The target is a phage tail protein from Betaproteobacteria, possibly a single domain of it.

Target sequence: MSEPITLEKPIARGEQTIPAITLRKPDAGALRGIVLSDLLRMEAGAVADLLPRITEPPLLPHEVARMDAADLMACAVEISNFLLPRSLKPAG

Starting binder sequence: SRAAEAQRRLEDLVSRGDAPLDEVKRRAREFLEAFIEERGLPEERAEDLRRSAMRVFSRLYRYLRRRARPGRRISRRQAQSFLSAVLLQMRHA

A model of the two together, with the target as the first chain:
């Protein structure tokens, strides 16, 4: 799980709001149908397709479609950290 | 090699913590150019890689700039995130 991401624009869900989310490391099933090169380029569409599968609480696709751009970028950053194999990460 | 040296300089900057964001981006660009030279990519392929990688670097720069401390300094974790994105661009080139 990532550290919590506090949303610039909390997500409204009826009378509730979601002020923060965390992300799980995606497995192969979560990545199915997603163009990996688009994720590597931090393309908003690819990130938006992945988020419903890996967010806590789980976000709905229409909620993701309305996310603030800065919040979407915060998610893209965390996803890139998950995609880098440990063997390529800097020590220390 | 020039690419390996550029990678080490970026990694060293990241590992110190409290890195200037502008310097992290500058060294990322230097690594990109050294990588392209080492690979000997055809000019069209090299330009495509420059464009796509620099687009990622610019998105990261804007995101981190909003969260930077005075002097546009960023934490080790933030700089490691930038480094991770850089390495992914090179791996999949």
């Amino acid at each position: 799980m990532s550290e919590p991401i506090t949303l610039e624009k909390p997500i409204a869900r009826g009378e509730q709001t979601i002020p923060a989310i965390t992300l799980r490391k995606p497995d192969a099933g979560a990545l199915r149908g997603i163009v990996l090169s688009d994720l590597l380029r931090m393309e908003a569409g690819a990130v938006a397709d992945l988020l419903p599968r890996i967010t806590e609480p789980p976000l709905l696709p229409h909620e993701v479609a309305r996310m603030d751009a800065a919040d979407l970028m915060a998610c893209a950053v965390e996803i890139s950290n998950f995609l880098l194999p440990r063997s390529l990460k800097p020590a220390g | 090699s020039r690419a390996a040296e550029a990678q080490r300089r970026l990694e060293d900057l990241v590992s110190r913590g409290d890195a200037p964001l502008d310097e992290v981006k500058r060294r990322a660009r230097e690594f990109l150019e050294a990588f392209i030279e080492e690979r000997g990519l055809p000019e069209e392929r090299a330009e495509d890689l420059r464009r796509s990688a620099m687009r990622v670097f610019s998105r990261l720069y804007r995101y981190l700039r909003r969260r930077a401390r005075p002097g546009r300094r960023i934490s080790r974790r933030q700089a490691q995130s930038f480094l991770s994105a850089v390495l992914l661009q090179m791996r999949h080139a």

All structures and effects on binding described here are computed predictions rather than measurements.

The first variant, R55I+L87R, changes the binder's Arg55, which forms a salt bridge with target Glu43, and Leu87, which rests on target Leu84. Its computed binding is weaker than that of the starting design, the incumbent. No reliable pose emerges, but a charge placed against a leucine is a plausible cost.

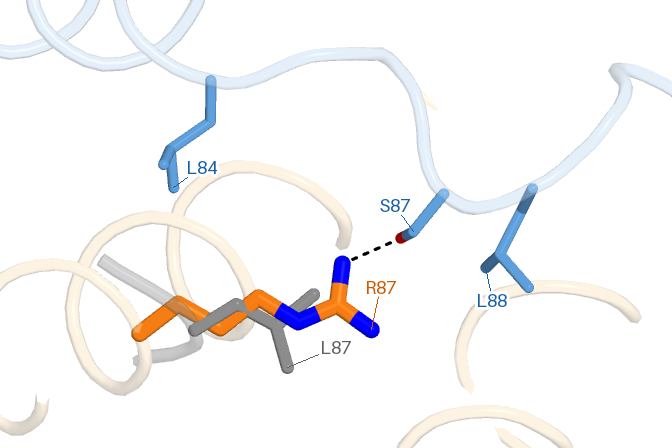
L87R near target Leu84, Ser87 and Leu88, with the old side chain gray, the new one orange and target residues blue. The close-ups each come from a single predicted structure, whose polar contacts are dashed; the text goes by what most predictions agree on, which may be fewer bonds.

R77K+S84Q alters binder Arg77, paired with target Glu3 and Glu78, and Ser84, which hydrogen-bonds to target Asn81 and touches target Leu84. There is reason to expect weaker binding. The pose is uncertain; lysine may bridge the glutamates less well, or glutamine may be too long.

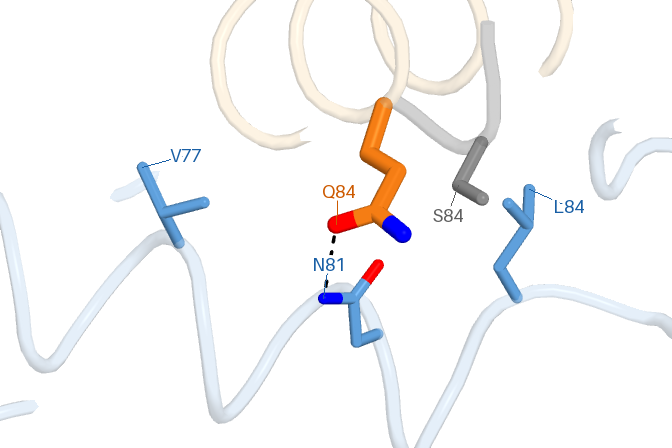
S84Q with target Val77, Asn81 and Leu84.

In Q80E+A85K, the changes fall on binder Gln80, which hydrogen-bonds to the backbone of target Gly92, and Ala85, in marginal contact with target Met42. The predicted effect on affinity is detrimental. This binder cannot be placed confidently, though a lysine beside methionine could be unfavorable.

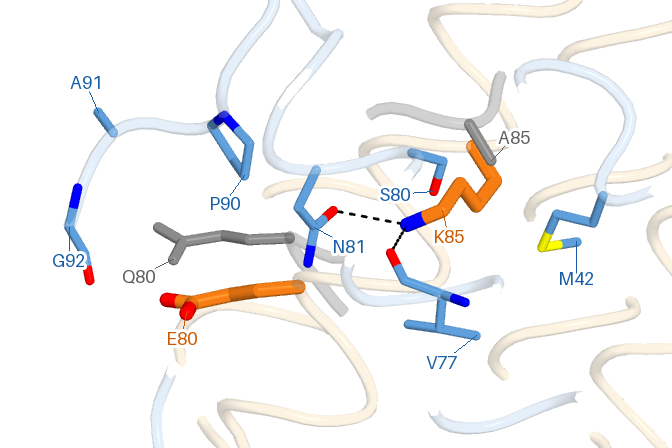
Q80E+A85K with target Met42, Asn81, Pro90 and Gly92.

S84N+Q89R revisits binder Ser84, next to target Asn81, and replaces Gln89, which hydrogen-bonds to the backbone of target Leu40. Judged against the incumbent, the modelled effect is a reduction in binding. No dependable structure results, but arginine may fail to reproduce the glutamine's backbone bond.

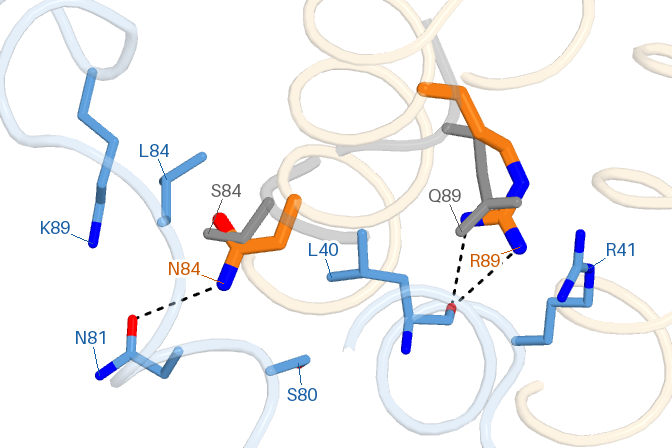
S84N+Q89R with target Leu40, Arg41, Asn81 and Leu84.

R72G+R91A removes the side chain of binder Arg72, a loop residue without steady target contact, and shortens Arg91, which lies against target Leu88. This variant is expected to bind on par with the incumbent, which stays. Ala91 only grazes that leucine, while binder His92 gains contact with target Ser37. Neither arginine appears essential.

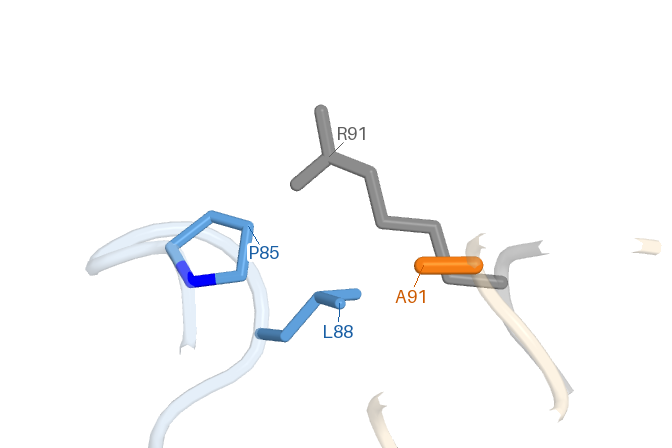
R91A with target Pro85 and Leu88.

L83N+H92M changes binder Leu83, which covers target Pro90, and His92, which meets target Leu40. Computed binding is weaker. The new contacts are unresolved, although polar asparagine would be a poor partner for the nonpolar proline ring.

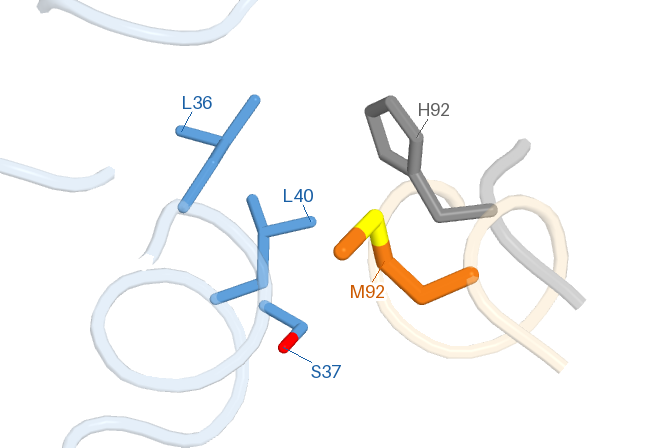
H92M, overlaid on the earlier design's pose, with target Leu36, Ser37 and Leu40.

R59K+S84N pairs the asparagine near target Asn81 and Leu84 with a change at binder Arg59, which bonds to the backbone of target Arg41 and Met42 and forms a salt bridge with Glu43. There is reason to expect stronger binding, and the variant becomes the incumbent. Lys59 keeps the backbone bonds without the salt bridge, and Asn84 keeps the serine's contacts, so the contacts do not explain the gain. Since Asn84 is tolerated here, Q89R becomes the likelier cause of the S84N+Q89R setback.

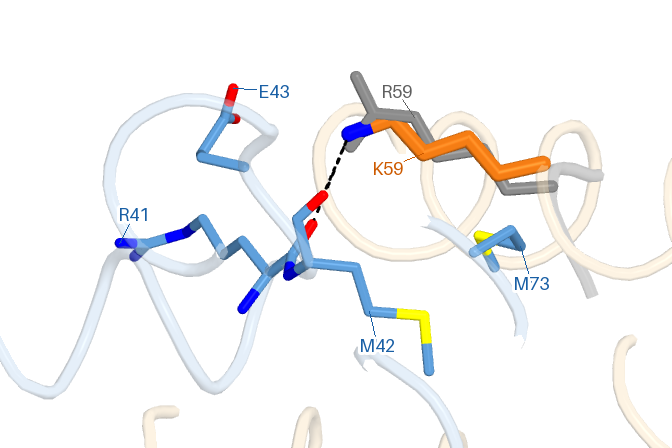
R59K with target Arg41, Met42, Glu43 and Met73.

L60R+L88K puts charges at binder Leu60, which sits on target Met42 and Met73, and binder Leu88, which nestles among target Leu40, Ser80, Leu83 and Leu84. The expected effect on affinity is severely detrimental. No credible pose is found, probably because either charge would have to shed its water in largely nonpolar surroundings.

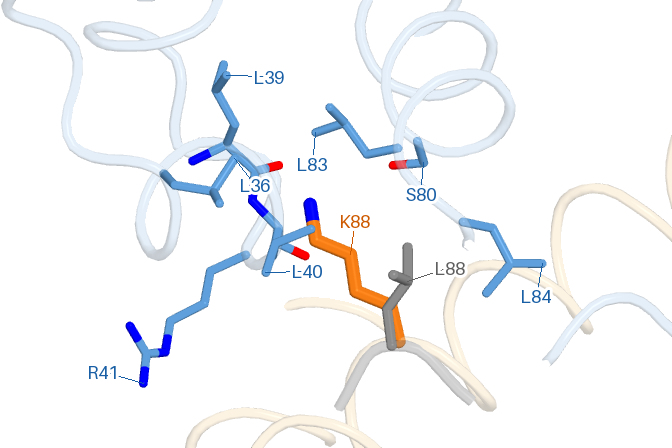
L88K, overlaid on the earlier design's pose, with target Leu40, Ser80, Leu83 and Leu84.

E11I+L88I changes binder Glu11, which only brushes target Pro90, and substitutes an isomer for binder Leu88 in its pocket by target Leu40. The predicted effect is a large reduction in binding. The complex is poorly defined, but isoleucine branches closer to the backbone and may not fill the same space.

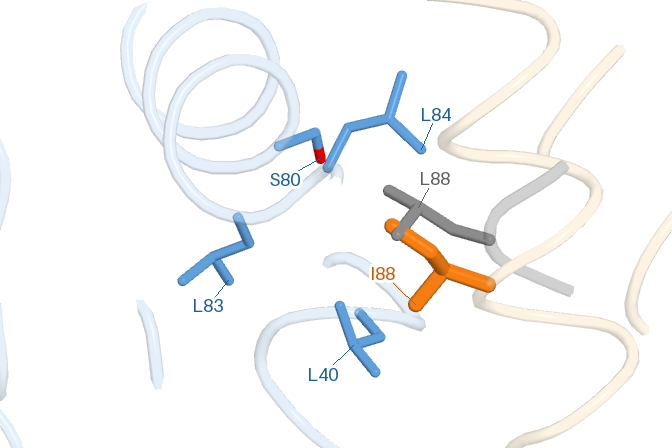
L88I, overlaid on the earlier design's pose, with target Leu40, Ser80, Leu83 and Leu84.

E11R+L88I repeats that pocket change and instead reverses the charge of binder Glu11, at the edge of target Pro90. It is predicted to bind more weakly than the incumbent. Again the pose is unsettled. Two losses with very different residues at position 11 cast suspicion on the shared L88I.

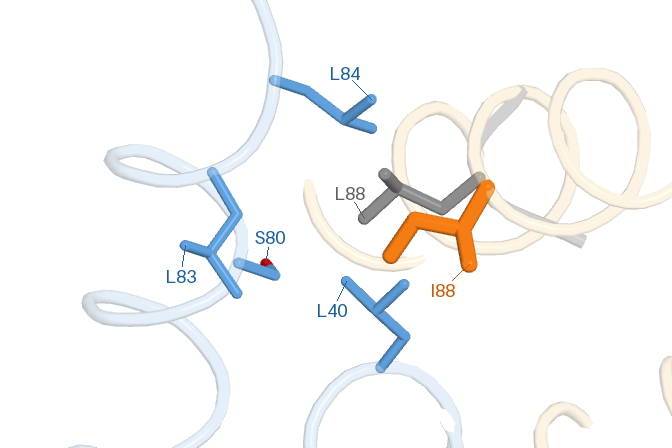
L88I with target Leu40, Ser80, Leu83 and Leu84.

L60I+R67E reshapes binder Leu60, on target Met42 and Met73, and reverses the charge of Arg67, the partner of target Glu8. Computed binding is weaker. With no trustworthy pose, repulsion from Glu8 and a poorer fit against the methionines both remain possible causes.

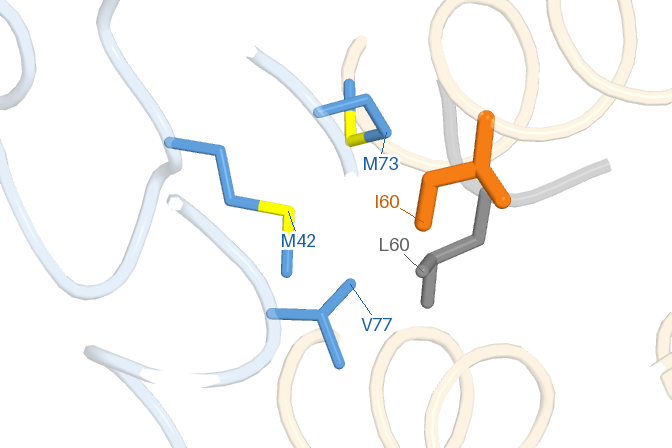
L60I with target Met42, Met73 and Val77.

R55I+H92F places hydrophobic residues at binder Arg55, paired with target Glu43, and His92, against target Leu40. There is reason to expect tighter binding, and both changes are carried forward. Ile55 lies along target Arg41, and Phe92 spans target Leu36 and Leu40, so broader nonpolar contact may outweigh the lost salt bridge. In hindsight, L87R is the more probable liability in the first variant.

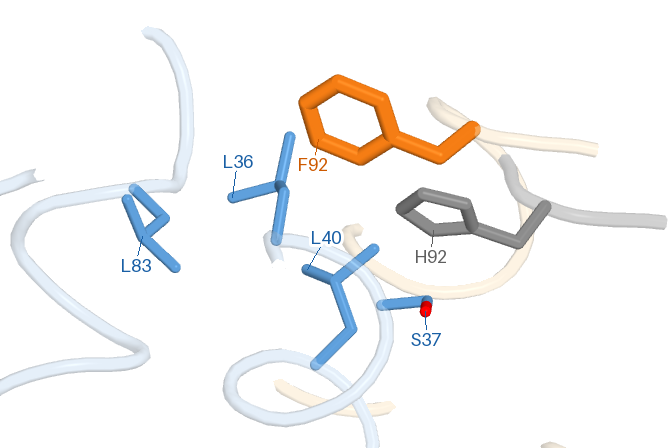
H92F with target Leu36, Ser37, Leu40 and Leu83.

V56W+Q80V enlarges binder Val56, which fits against target Arg41 and Met42, and shortens Gln80, now resting on target Pro90. The modelled effect on affinity is strongly detrimental. No pose is convincing; tryptophan may be too bulky for a space that valine occupies.

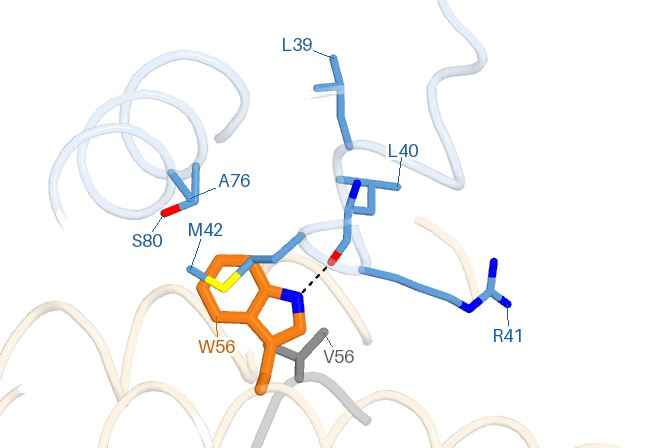
V56W with target Leu39, Leu40, Arg41 and Met42.

D48R+L64Y changes binder Asp48 and Leu64, neither of which steadily touches the target. The predicted effect on binding is an improvement, making this the incumbent. Arg48 still has no stable partner, and Tyr64 just reaches target Val77. Binder Tyr63 gains contact with target Ala70, while Ser52 loses a hydrogen bond to target Arg41. These small shifts offer no clear explanation.

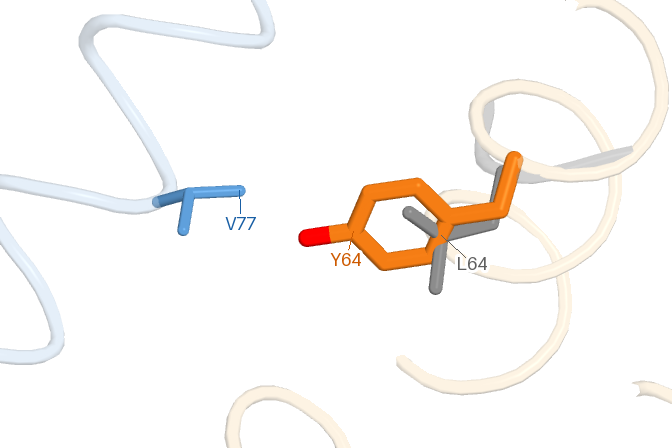
L64Y with target Val77.

L88I+Q89F changes binder Leu88, among target Leu40, Ser80, Leu83 and Leu84, together with Gln89, bonded to the backbone of target Leu40. It is expected to bind far more weakly than the incumbent. Ile88 retains target Ser80 and Leu84 but loses Leu40 and Leu83. Phe89 cannot make the hydrogen bond and scarcely meets Leu40, and binder Phe92 loses target Leu36. The incomplete packing supports the idea that this pocket needs leucine's shape, although the lost bond may contribute too.

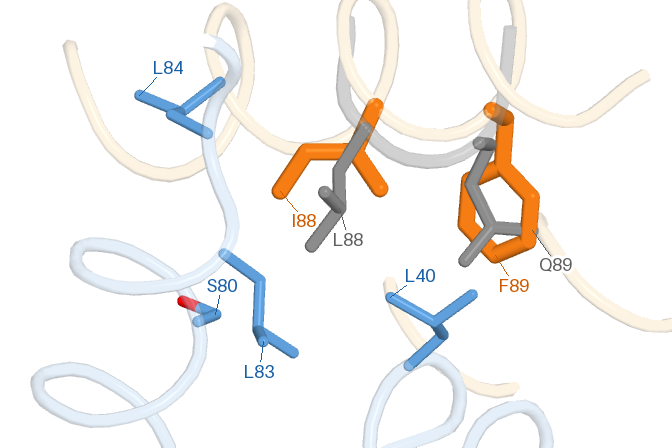
L88I+Q89F with target Leu40, Ser80, Leu83 and Leu84.

S52D+R91A changes binder Ser52, which touches target Arg41, and Arg91, now against target Pro85. Computed binding is tighter, and the variant replaces the incumbent. Asp52 keeps the contact with Arg41 and adds a salt bridge to it, while Ala91 still meets Pro85. Because R91A appeared earlier in a neutral variant, the new charge pair is the likelier source of the gain, though it is not tested alone.

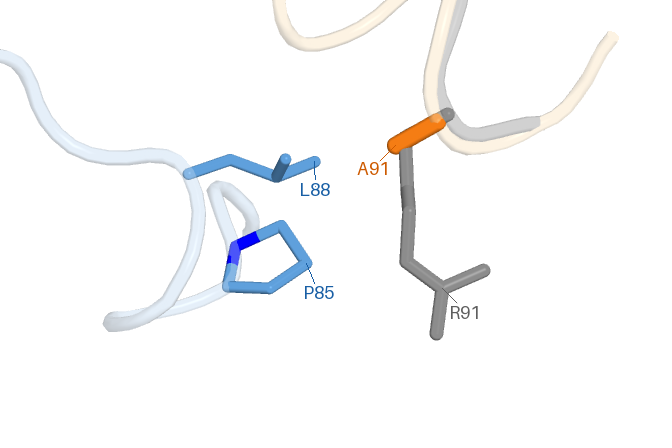
R91A with target Pro85 and Leu88.

K59I+Q89Y replaces binder Gln89, bonded to the backbone of target Leu40, and Lys59, which by now bonds to the backbone of target Arg41 and Met42, pairs with Glu43 and leans on Met73. There is reason to expect much weaker binding. The pose is indeterminate, but isoleucine cannot make lysine's polar contacts, and tyrosine is unlikely to preserve glutamine's bonding geometry.

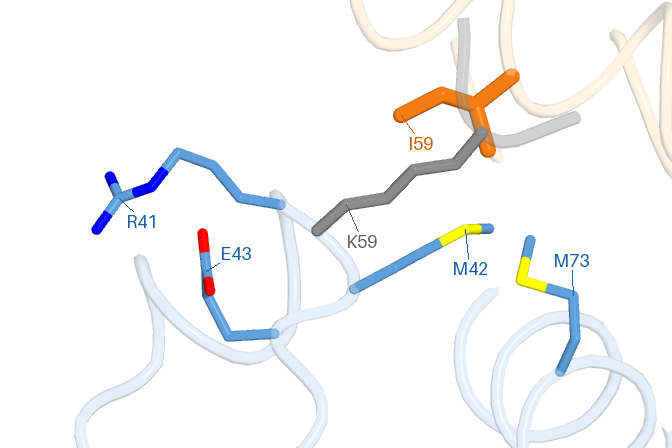
K59I, overlaid on the earlier design's pose, with target Arg41, Met42, Glu43 and Met73.

The best design overall carries D48R+S52D+R55I+R59K+L64Y+S84N+R91A+H92F. It has a confidently modelled interface and is predicted to bind far better than the starting design.

Final binder sequence: SRAAEAQRRLEDLVSRGDAPLDEVKRRAREFLEAFIEERGLPEERAERLRRDAMIVFSKLYRYYRRRARPGRRISRRQAQSFLNAVLLQMAFA

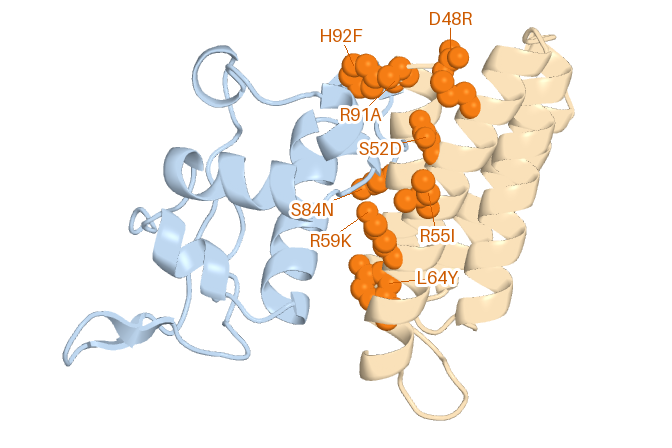
The whole final complex, with the target pale blue, the binder pale orange and side chains that differ from the start as orange spheres.

The predictions favor a binder whose third and fourth helices cover the target's nonpolar surface and bond to its exposed backbone. On the fourth helix, position 88 appears to need leucine for the pocket of target Leu40, Ser80, Leu83 and Leu84. Around it, the favored binder residues are phenylalanine at 92 over target Leu36 and Leu40, leucines at 83 and 87 against target Pro90, asparagine at 84 for target Asn81, and glutamine at 89 for the backbone of target Leu40. Alanine suffices at 91.

On the third helix, the preferred arrangement surrounds target Arg41 with the binder's aspartate at 52, isoleucine at 55 and compact valine at 56. Binder Lys59 supplies backbone hydrogen bonds and a positive charge for target Glu43. Binder Leu60 and Tyr63 cover the surface around target Met73, and binder Arg67 complements target Glu8.

The predictions argue against charges at binder positions 60, 87 and 88, isoleucine at 88, great bulk at 56, an acid at 67, and loss of the hydrogen-bonding side chains at 59 and 89. Because every variant combines changes, each preference is an inference, best supported at 88 and 89, where several variants agree.